The target was a Holliday junction resolvase from Bacillota.

Target sequence: MVGDDALYRLVIPGRPVPAVRMTQRGKFVSSAAKRYLVYKNQVAWAAKQARIRPVEGPVEVEGVVYIHGLREGDADNYAKTILDGLNGVAWVDDRQVRRLIIEKRKVDTAAGERAEIIIRSYRG

Starting antibody Fv, numbered sequentially along each chain: VH: QVQLVQSGAEVKKPGSSVKVSCKASGGTFSIYTISWVRQAPGQGLEYLGWIYPTSGHTKYNEKFKGRVTITADKSTSTAYMELSSLRSEDTAVYYCARLNIFPQGEEDKDYWGQGTMVTVSS VL: DVVMTQSPLSLPVTLGQPASISCRSSQSLLFEDGINLLYWFQQRPGQSPRRLIYKASDRDSGVPDRFSGSGSGTDFTLKISRVEAEDVGVYYCMQGKQEILTFGQGTKLEIK

Computed backbone of the complex, before any changes:
């Protein structure tokens, strides 16, 4: 097996949810905003279940989101939700994230939908 | 379609061990927490613990300290729960389940095995 | 450990009448952004459990709208607006906030 410098590996089951622009009104009534908030909290919860602790120093985050069907968001919006969920759990400040790799992949069935996340130390 | 199929009923003597299997099909096994829950006859639901097959991490209900071991084999999409030093109080139906506590999307429902009756008697 | 306490434990109800089940947790189940990690399950006689309600008040797909959940923090309620014969079974609340999930004792609903 090739050496792996990952500090943490995390899998978020279920349909990945992209970040949405939230206005004061939108966050109370928009179904998209509600789905974003639930998924963000699922990421935070899963990270705590995986015993992730805040990393000191610069980090690299690699994410692969697996999407079924025709509806999908932009890659950067999926990354945003994931980073929002990990903020305060995997690091204390988003500015610690020095490199972000995000990939969207298709899956044949909804059962395969997930996000796979790797957190590494960054050496610039 | 996700389906959890458990191994058959077992009758055991006190002091022995039992290992119940839970084979998942119709979905991605390694990315979902598999939970084990038991139910003694006429009693409520009692949580034993969970495994996250991707990492192999487990957590056990402290009540069963040292007696329960949960494992997973990703190559066969099968989780196992082993309970040792069996007592008559361990007589119960044992369920495996995929409990999604943050449901959304099409695959959001819970999935339960059919249950495995384990009888511990002299 | 989070202790989940249900009342009543036995609930005989006349067909067509409402039913109400209370669940109290020993710790707040409120998570971030106003999400309560409280769940309701139904177990019909001879069957595996089935989730009815998640996040305290959201019905699962296929669950009749006569079922509703409410509450926040430590106090939660499951209501059935008009009990039908198929509703016979045991109802459990469950917390999802801790790594080890815990269930209430169960409430047995019967038609009297």
């Amino acid at each position: 097996m090739v050496g792996d410098d990952a500090l943490y590996r995390l899998v978020i089951p279920g349909r990945p949810v992209p970040a949405v622009r939230m206005t004061q009104r939108g966050k109370f009534v928009s179904s998209a905003a509600k789905r974003y908030l639930v998924y963000k909290n699922q990421v935070a919860w899963a990270a705590k279940q995986a015993r992730i602790r805040p990393v000191e120093g610069p980090v690299e985050v690699e994410g692969v989101v697996y999407i079924h069907g025709l509806r999908e968001g932009d890659a950067d919006n999926y990354a945003k939700t994931i980073l929002d969920g990990l903020n305060g759990v995997a690091w204390v400040d988003d500015r610690q994230v020095r490199r972000l790799i995000i990939e969207k992949r298709k899956v044949d069935t909804a059962a395969g939908e997930r996000a796979e996340i790797i957190i590494r130390s960054y050496r610039g | 379609q996700v389906q959890l199929v458990q191994s058959g009923a077992e009758v055991k003597k006190p002091g022995s061990s039992v290992k119940v299997s839970c084979k998942a099909s119709g979905g991605t096994f390694s990315i979902y927490t598999i939970s084990w829950v038991r139910q003694a006859p006429g009693q409520g639901l009692e949580y034993l613990g969970w495994i996250y097959p991707t990492s192999g991490h487990t957590k056990y209900n402290e009540k069963f300290k040292g007696r329960v071991t949960i494992t997973a084999d990703k190559s066969t999409s099968t989780a196992y729960m082993e309970l040792s030093s069996l007592r008559s109080e361990d007589t119960a139906v044992y369920y495996c389940a995929r409990l999604n506590i943050f449901p959304q999307g099409e695959e959001d429902k819970d999935y339960w095995g059919q249950g495995t009756m384990v009888t511990v008697s002299s | 450990d989070v202790v989940m306490t249900q009342s009543p434990l036995s609930l005989p109800v006349t067909l067509g009448q409402p039913a109400s089940i209370s669940c109290r947790s020993s710790q707040s189940l409120l998570f971030e952004d106003g999400i309560n990690l409280l769940y309701w399950f139904q177990q019909r006689p001879g069957q595996s459990p089935r989730r009815l309600i998640y996040k305290a008040s959201d019905r699962d797909s296929g669950v009749p709208d006569r079922f509703s959940g409410s509450g926040s923090g430590t106090d939660f309620t499951l209501k059935i607006s008009r009990v039908e014969a198929e509703d016979v079974g045991v109802y459990y609340c469950m917390q999802g906030k801790q790594e080890i999930l815990t269930f209430g004792q169960g409430t047995k609903l019967e038609i009297k």

All structures and binding changes described here were predicted by computation, and none was measured experimentally.

## Design 1: light F31L

With light F31L in CDR-L1, predicted binding was improved over the starting design, and this variant became the current lead. Light Phe31 had rested against target Asn41 and Trp45, whereas the smaller leucine only grazed Asn41. Elsewhere, heavy His57 gained a hydrogen bond to the target Ala50 backbone, and heavy Thr54 lost contact with target Val11. The benefit may therefore have come from a resettling of the interface.

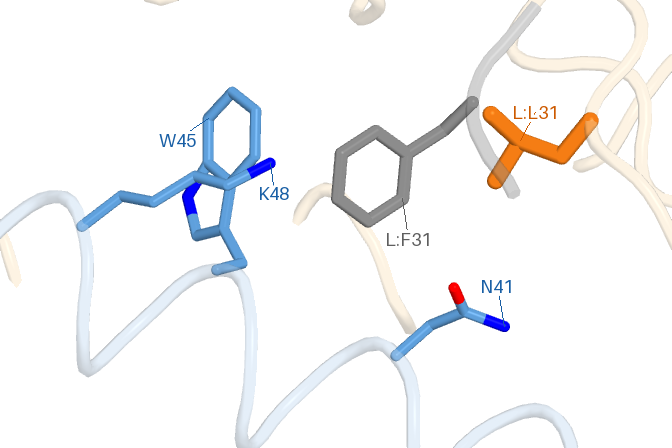
Light F31L is shown with target Asn41, Trp45 and Lys48, with the old side chain in gray, the new one in orange and target residues in blue. Each close-up shows one of several predicted models, with close polar atoms joined by dashes; the discussion ignores those that don't recur across predictions.

## Design 2: heavy I101L

The CDR-H3 substitution heavy I101L was predicted to be advantageous and was carried forward. Both side chains lay against Trp45 on a target helix, so the contacts did not explain the gain. Leucine branches farther from the backbone than isoleucine and may have fitted the indole ring more comfortably.

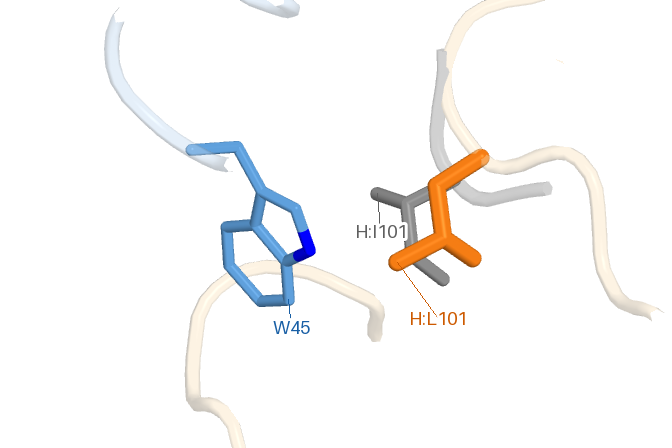
Heavy I101L is shown beside target Trp45.

## Design 3: heavy Y52H

Heavy Y52H, in CDR-H2, greatly reduced predicted binding and was not kept. The tyrosine had hydrogen-bonded to the backbone of target Val11, while the shorter histidine met target Tyr8 in a shifted pose. Heavy Gln104 lost its hydrogen bond to the target Arg15 backbone, and light Leu31 and Ile35 parted from target Asn41 and Leu37, respectively. The penalty probably reflected this wider displacement.

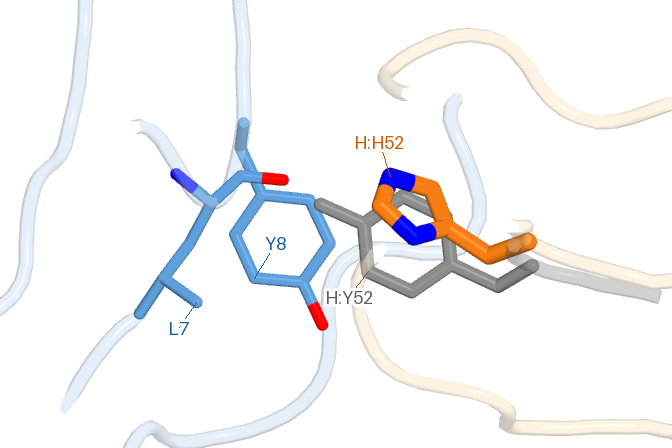
Heavy Y52H is shown with target Leu7 and Tyr8, with the old binder superimposed on the new pose.

## Design 4: heavy W50Y and light G96S

Together, heavy W50Y in CDR-H2 and light G96S in CDR-L3 were predicted to be severely damaging, and the current lead was retained. The antibody adopted a different pose. Heavy position 50 exchanged its contact with target Gln49 for one with Arg51, and light position 96 moved from the edge of target Trp45 to the edge of Arg53. Either the smaller ring or the added serine side chain could have been responsible.

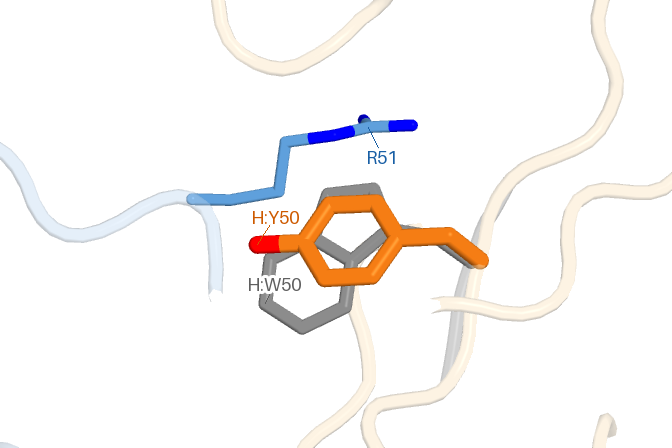
Heavy W50Y is shown beside target Arg51.

## Design 5: heavy Y32G and heavy L101I

When heavy Y32G in CDR-H1 was combined with the reversion heavy L101I, predicted binding was essentially unchanged, and neither was kept. Glycine preserved little of the tyrosine's contact with target Pro13, while heavy Ile101 still met target Trp45. Heavy Tyr52 gained contacts with target Gln49 and Ala50, as did heavy Thr54 with target Val11. Conversely, heavy Ile31 left target Val11, light Leu31 left target Asn41, and heavy Thr33 lost its hydrogen bond to target Gln49. These gains and losses may have cancelled.

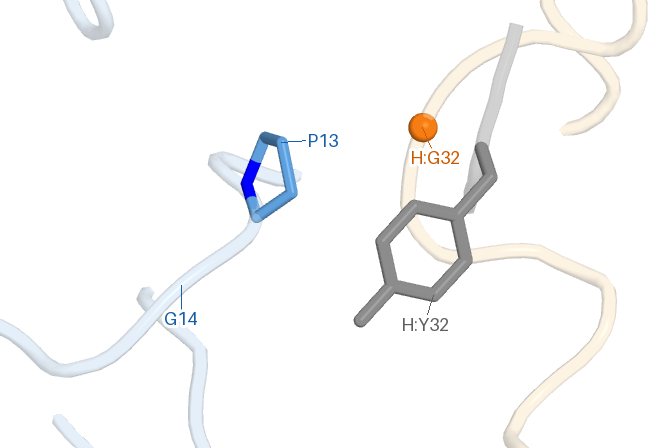
Heavy Y32G is shown with target Pro13 and Gly14.

## Design 6: light I35M

Light I35M in CDR-L1 was predicted to be tolerated, without a gain, and the current lead stood. Isoleucine had covered Leu37 and Val38 on the target helix, and methionine kept only the Val38 contact. A flexible hydrophobic side chain apparently served this nonpolar patch about as well as a branched one.

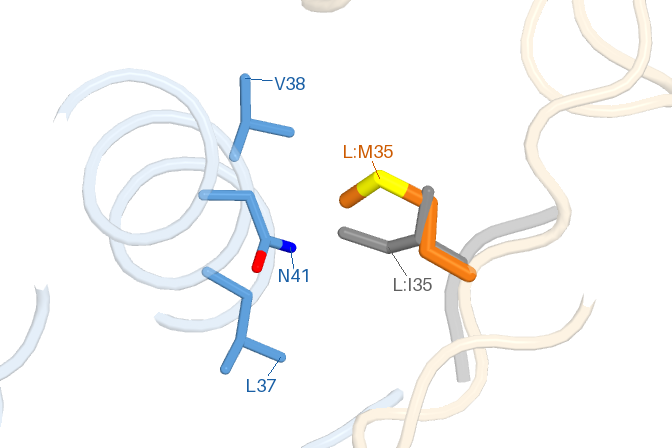
Light I35M is shown with target Leu37, Val38 and Asn41.

## Design 7: heavy W50H and light G96L

Pairing heavy W50H with light G96L reduced predicted binding, and the pair was dropped. Histidine retained only a trace of the tryptophan's contact with target Gln49. Leucine settled against target Trp45, which glycine had scarcely reached, and heavy Phe102 gained contact with target Val38. However, heavy Gln104 lost its bond to the target Arg15 backbone, and light Leu31 left target Asn41. The added hydrophobic contact seemingly did not offset these losses, although neither substitution could be blamed individually.

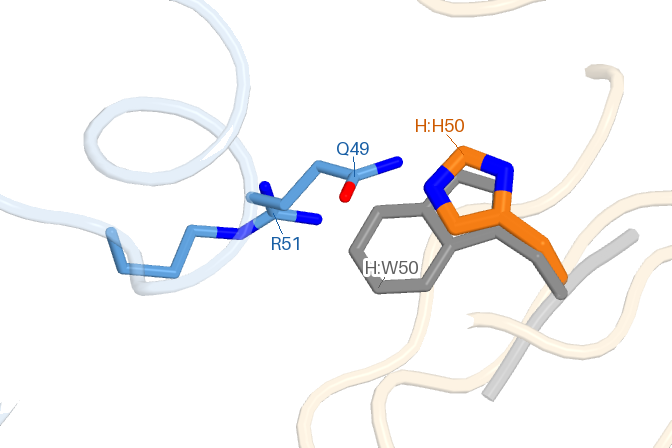
Heavy W50H is shown with target Gln49 and Arg51.

## Design 8: light Q98I

After light Q98I in CDR-L3, predicted binding was about the same, and the substitution was not adopted. Glutamine and isoleucine each made only glancing contact with target Trp45, so the more hydrophobic side chain probably buried little additional surface.

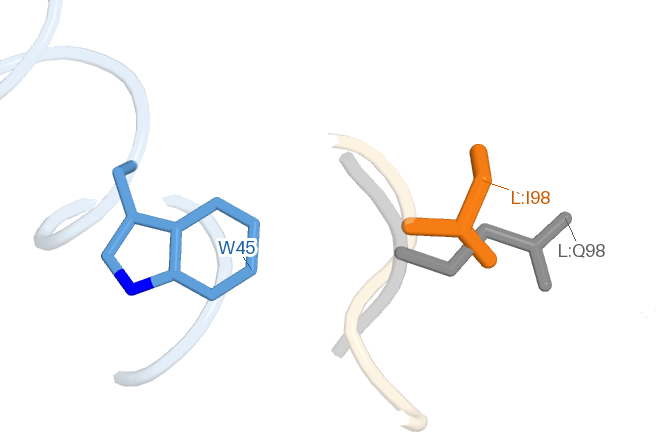
Light Q98I is shown beside target Trp45.

## Design 9: heavy W50S and heavy Q104D

The combination of heavy W50S and the CDR-H3 substitution heavy Q104D was predicted to be highly damaging and was discarded. The complex could not be modelled reliably, leaving the new contacts unknown. In the current lead, heavy Trp50 lay against target Gln49, and heavy Gln104 hydrogen-bonded to the target Arg15 backbone. Serine lacks the broad ring, and aspartate is shorter than glutamine and charged, so both interactions were plausibly compromised.

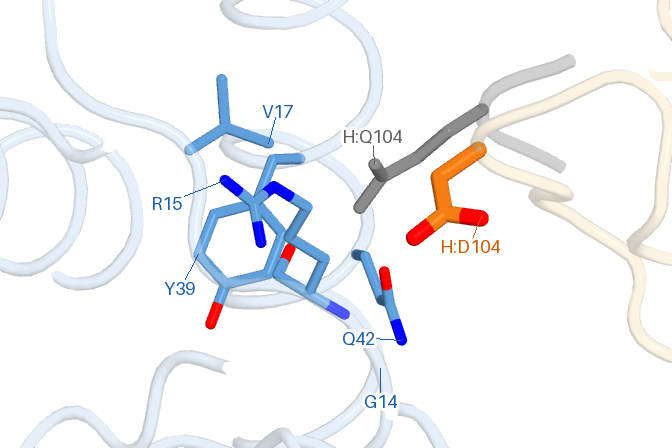
Heavy Q104D is shown with target Gly14, Arg15, Val17, Tyr39 and Gln42, with the variant superimposed on the earlier design's pose.

## Design 10: heavy H57N and light D33E

With heavy H57N in CDR-H2 and light D33E in CDR-L1, predicted binding was improved, and both entered the current lead. Heavy His57 had leaned on target Ala50 and Arg51, whereas asparagine hydrogen-bonded to the target Gln49 backbone.

Light Asp33 had contacted target Leu37, formed a salt bridge with Lys40 and hydrogen-bonded to Asn41. The longer glutamate lay against target Gly26 instead, and neighbouring light Glu32 took over the salt bridge and hydrogen bond, so a carboxylate still served that site. Heavy Phe102 also gained contact with target Val38 as light Lys55 lost it. The improvement could not be assigned to either substitution alone.

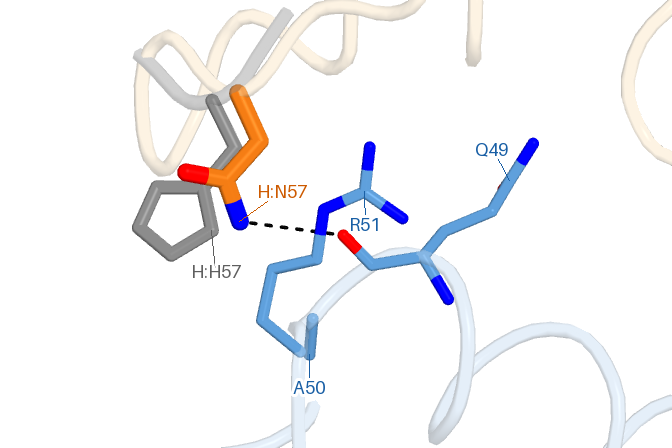
Heavy H57N is shown with target Gln49, Ala50 and Arg51.

## Design 11: heavy T33V

Heavy T33V in CDR-H1 left predicted binding effectively unchanged and was not carried forward. Replacing the hydroxyl with a methyl group removed the hydrogen bond to target Gln49, leaving a faint contact. Heavy Tyr52 also lost its bond to the target Val11 backbone, while heavy Gln104 gained contact with target Val17. Both bonds thus appeared dispensable here, suggesting that the penalty in design 3 involved more than the lost tyrosine hydrogen bond.

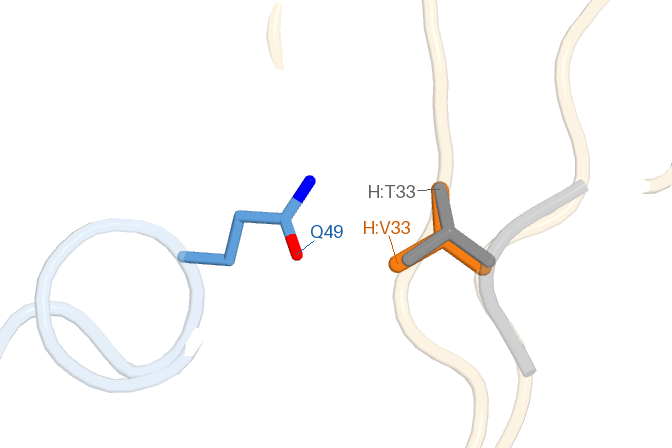
Heavy T33V is shown beside target Gln49.

## Design 12: light Q98Y

Light Q98Y was predicted to be tolerated but brought no advantage, so the current lead remained. Like glutamine and isoleucine, tyrosine only brushed target Trp45, consistent with a peripheral position. A new contact between light Glu33 and target Leu37 made no evident difference.

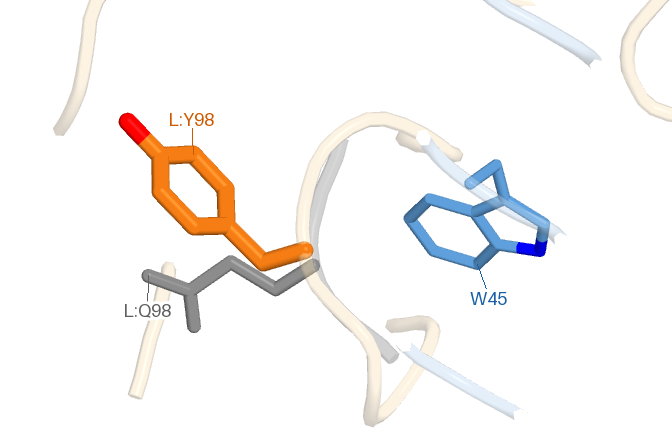
Light Q98Y is shown beside target Trp45.

## Design 13: heavy F102Y and light E99R

For heavy F102Y in CDR-H3 with light E99R in CDR-L3, predicted binding was sharply reduced, and neither was retained. No dependable bound arrangement emerged. Heavy Phe102 had nestled among target Val38, Asn41, Gln42 and Trp45, while light Glu99 had contacted target Trp45 and Lys48 and formed a salt bridge with Arg51. The added hydroxyl may have crowded the helix, or the arginine may have been repelled by the basic residues; this design did not separate the two.

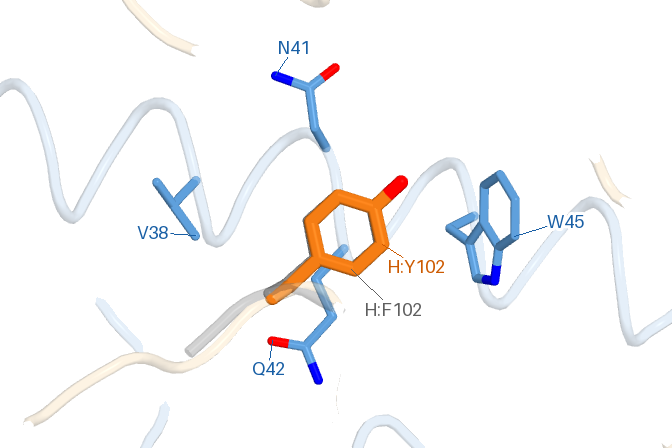
Heavy F102Y is shown with target Val38, Asn41, Gln42 and Trp45, with the variant superimposed on the earlier design's pose.

## Design 14: light E99K

On its own, light E99K was predicted to be strongly damaging and was rejected. Lysine lost the salt bridge to target Arg51 and the contact with Trp45, and only skimmed Lys48 and Gln49. Heavy Thr33 also lost its hydrogen bond to target Gln49, but that loss had been tolerated in design 11. Charge reversal beside a basic patch was the likelier cause, and could also have accounted for design 13.

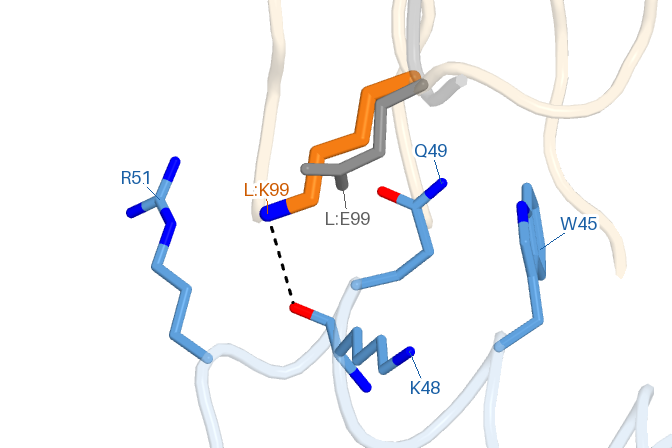
Light E99K is shown with target Trp45, Lys48, Gln49 and Arg51.

## Design 15: heavy Q104G

Heavy Q104G greatly reduced predicted binding, and the current lead was kept. The variant could not be placed on the target with confidence. Glutamine had hydrogen-bonded to the backbone of Arg15 in a target loop, and removing its side chain may have released that anchor while making CDR-H3 more flexible.

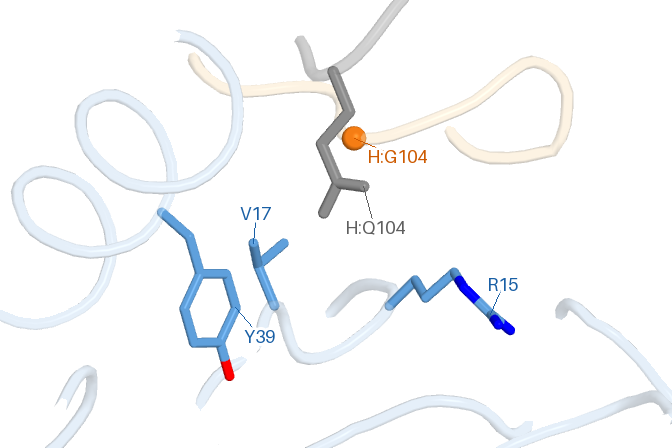
Heavy Q104G is shown with target Arg15, Val17 and Tyr39.

## Final lead

Design 10 ranked highest in the series, carrying heavy H57N and I101L and light F31L and D33E. Its predicted binding was greatly improved over the starting design, and its interface was modelled with confidence.

Final sequence: VH: QVQLVQSGAEVKKPGSSVKVSCKASGGTFSIYTISWVRQAPGQGLEYLGWIYPTSGNTKYNEKFKGRVTITADKSTSTAYMELSSLRSEDTAVYYCARLNLFPQGEEDKDYWGQGTMVTVSS VL: DVVMTQSPLSLPVTLGQPASISCRSSQSLLLEEGINLLYWFQQRPGQSPRRLIYKASDRDSGVPDRFSGSGSGTDFTLKISRVEAEDVGVYYCMQGKQEILTFGQGTKLEIK

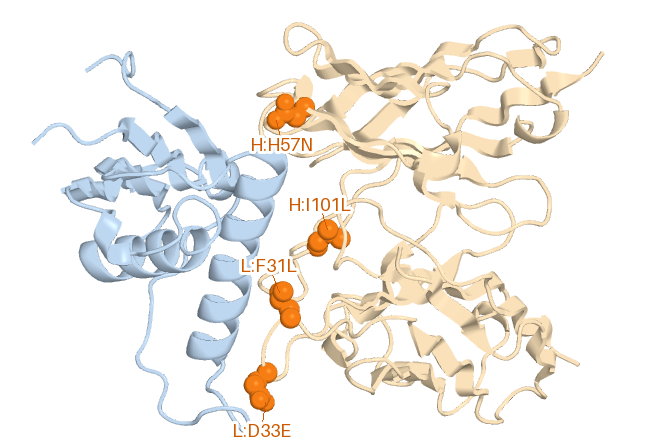
The final complex is shown with the target in pale blue, the binder in pale orange and side chains that differ from the start as orange spheres.

## What the predictions favored

The predictions favored hydrophobic contact along the target helix, with heavy Leu101 and Phe102 at target Trp45 and light isoleucine or methionine at position 35 near target Val38. Leucine was preferred to phenylalanine at light position 31. Acidic side chains flanked this patch, with light Glu99 paired to target Arg51 and a CDR-L1 carboxylate to target Lys40. Heavy Tyr52, Asn57 and Gln104 supplied polar groups that reached the target backbone at Val11, Gln49 and Arg15, respectively.

The clearest changes to avoid, according to the predictions, were a positive charge at light position 99, removal of the heavy Gln104 side chain, and histidine at heavy position 52. Keeping the large ring of heavy Trp50 against target Gln49 and Arg51 also appeared preferable, although it, like heavy Phe102, was only ever replaced alongside another substitution. Heavy position 33 and light positions 35 and 98 accepted the alternatives tried, without predicted benefit.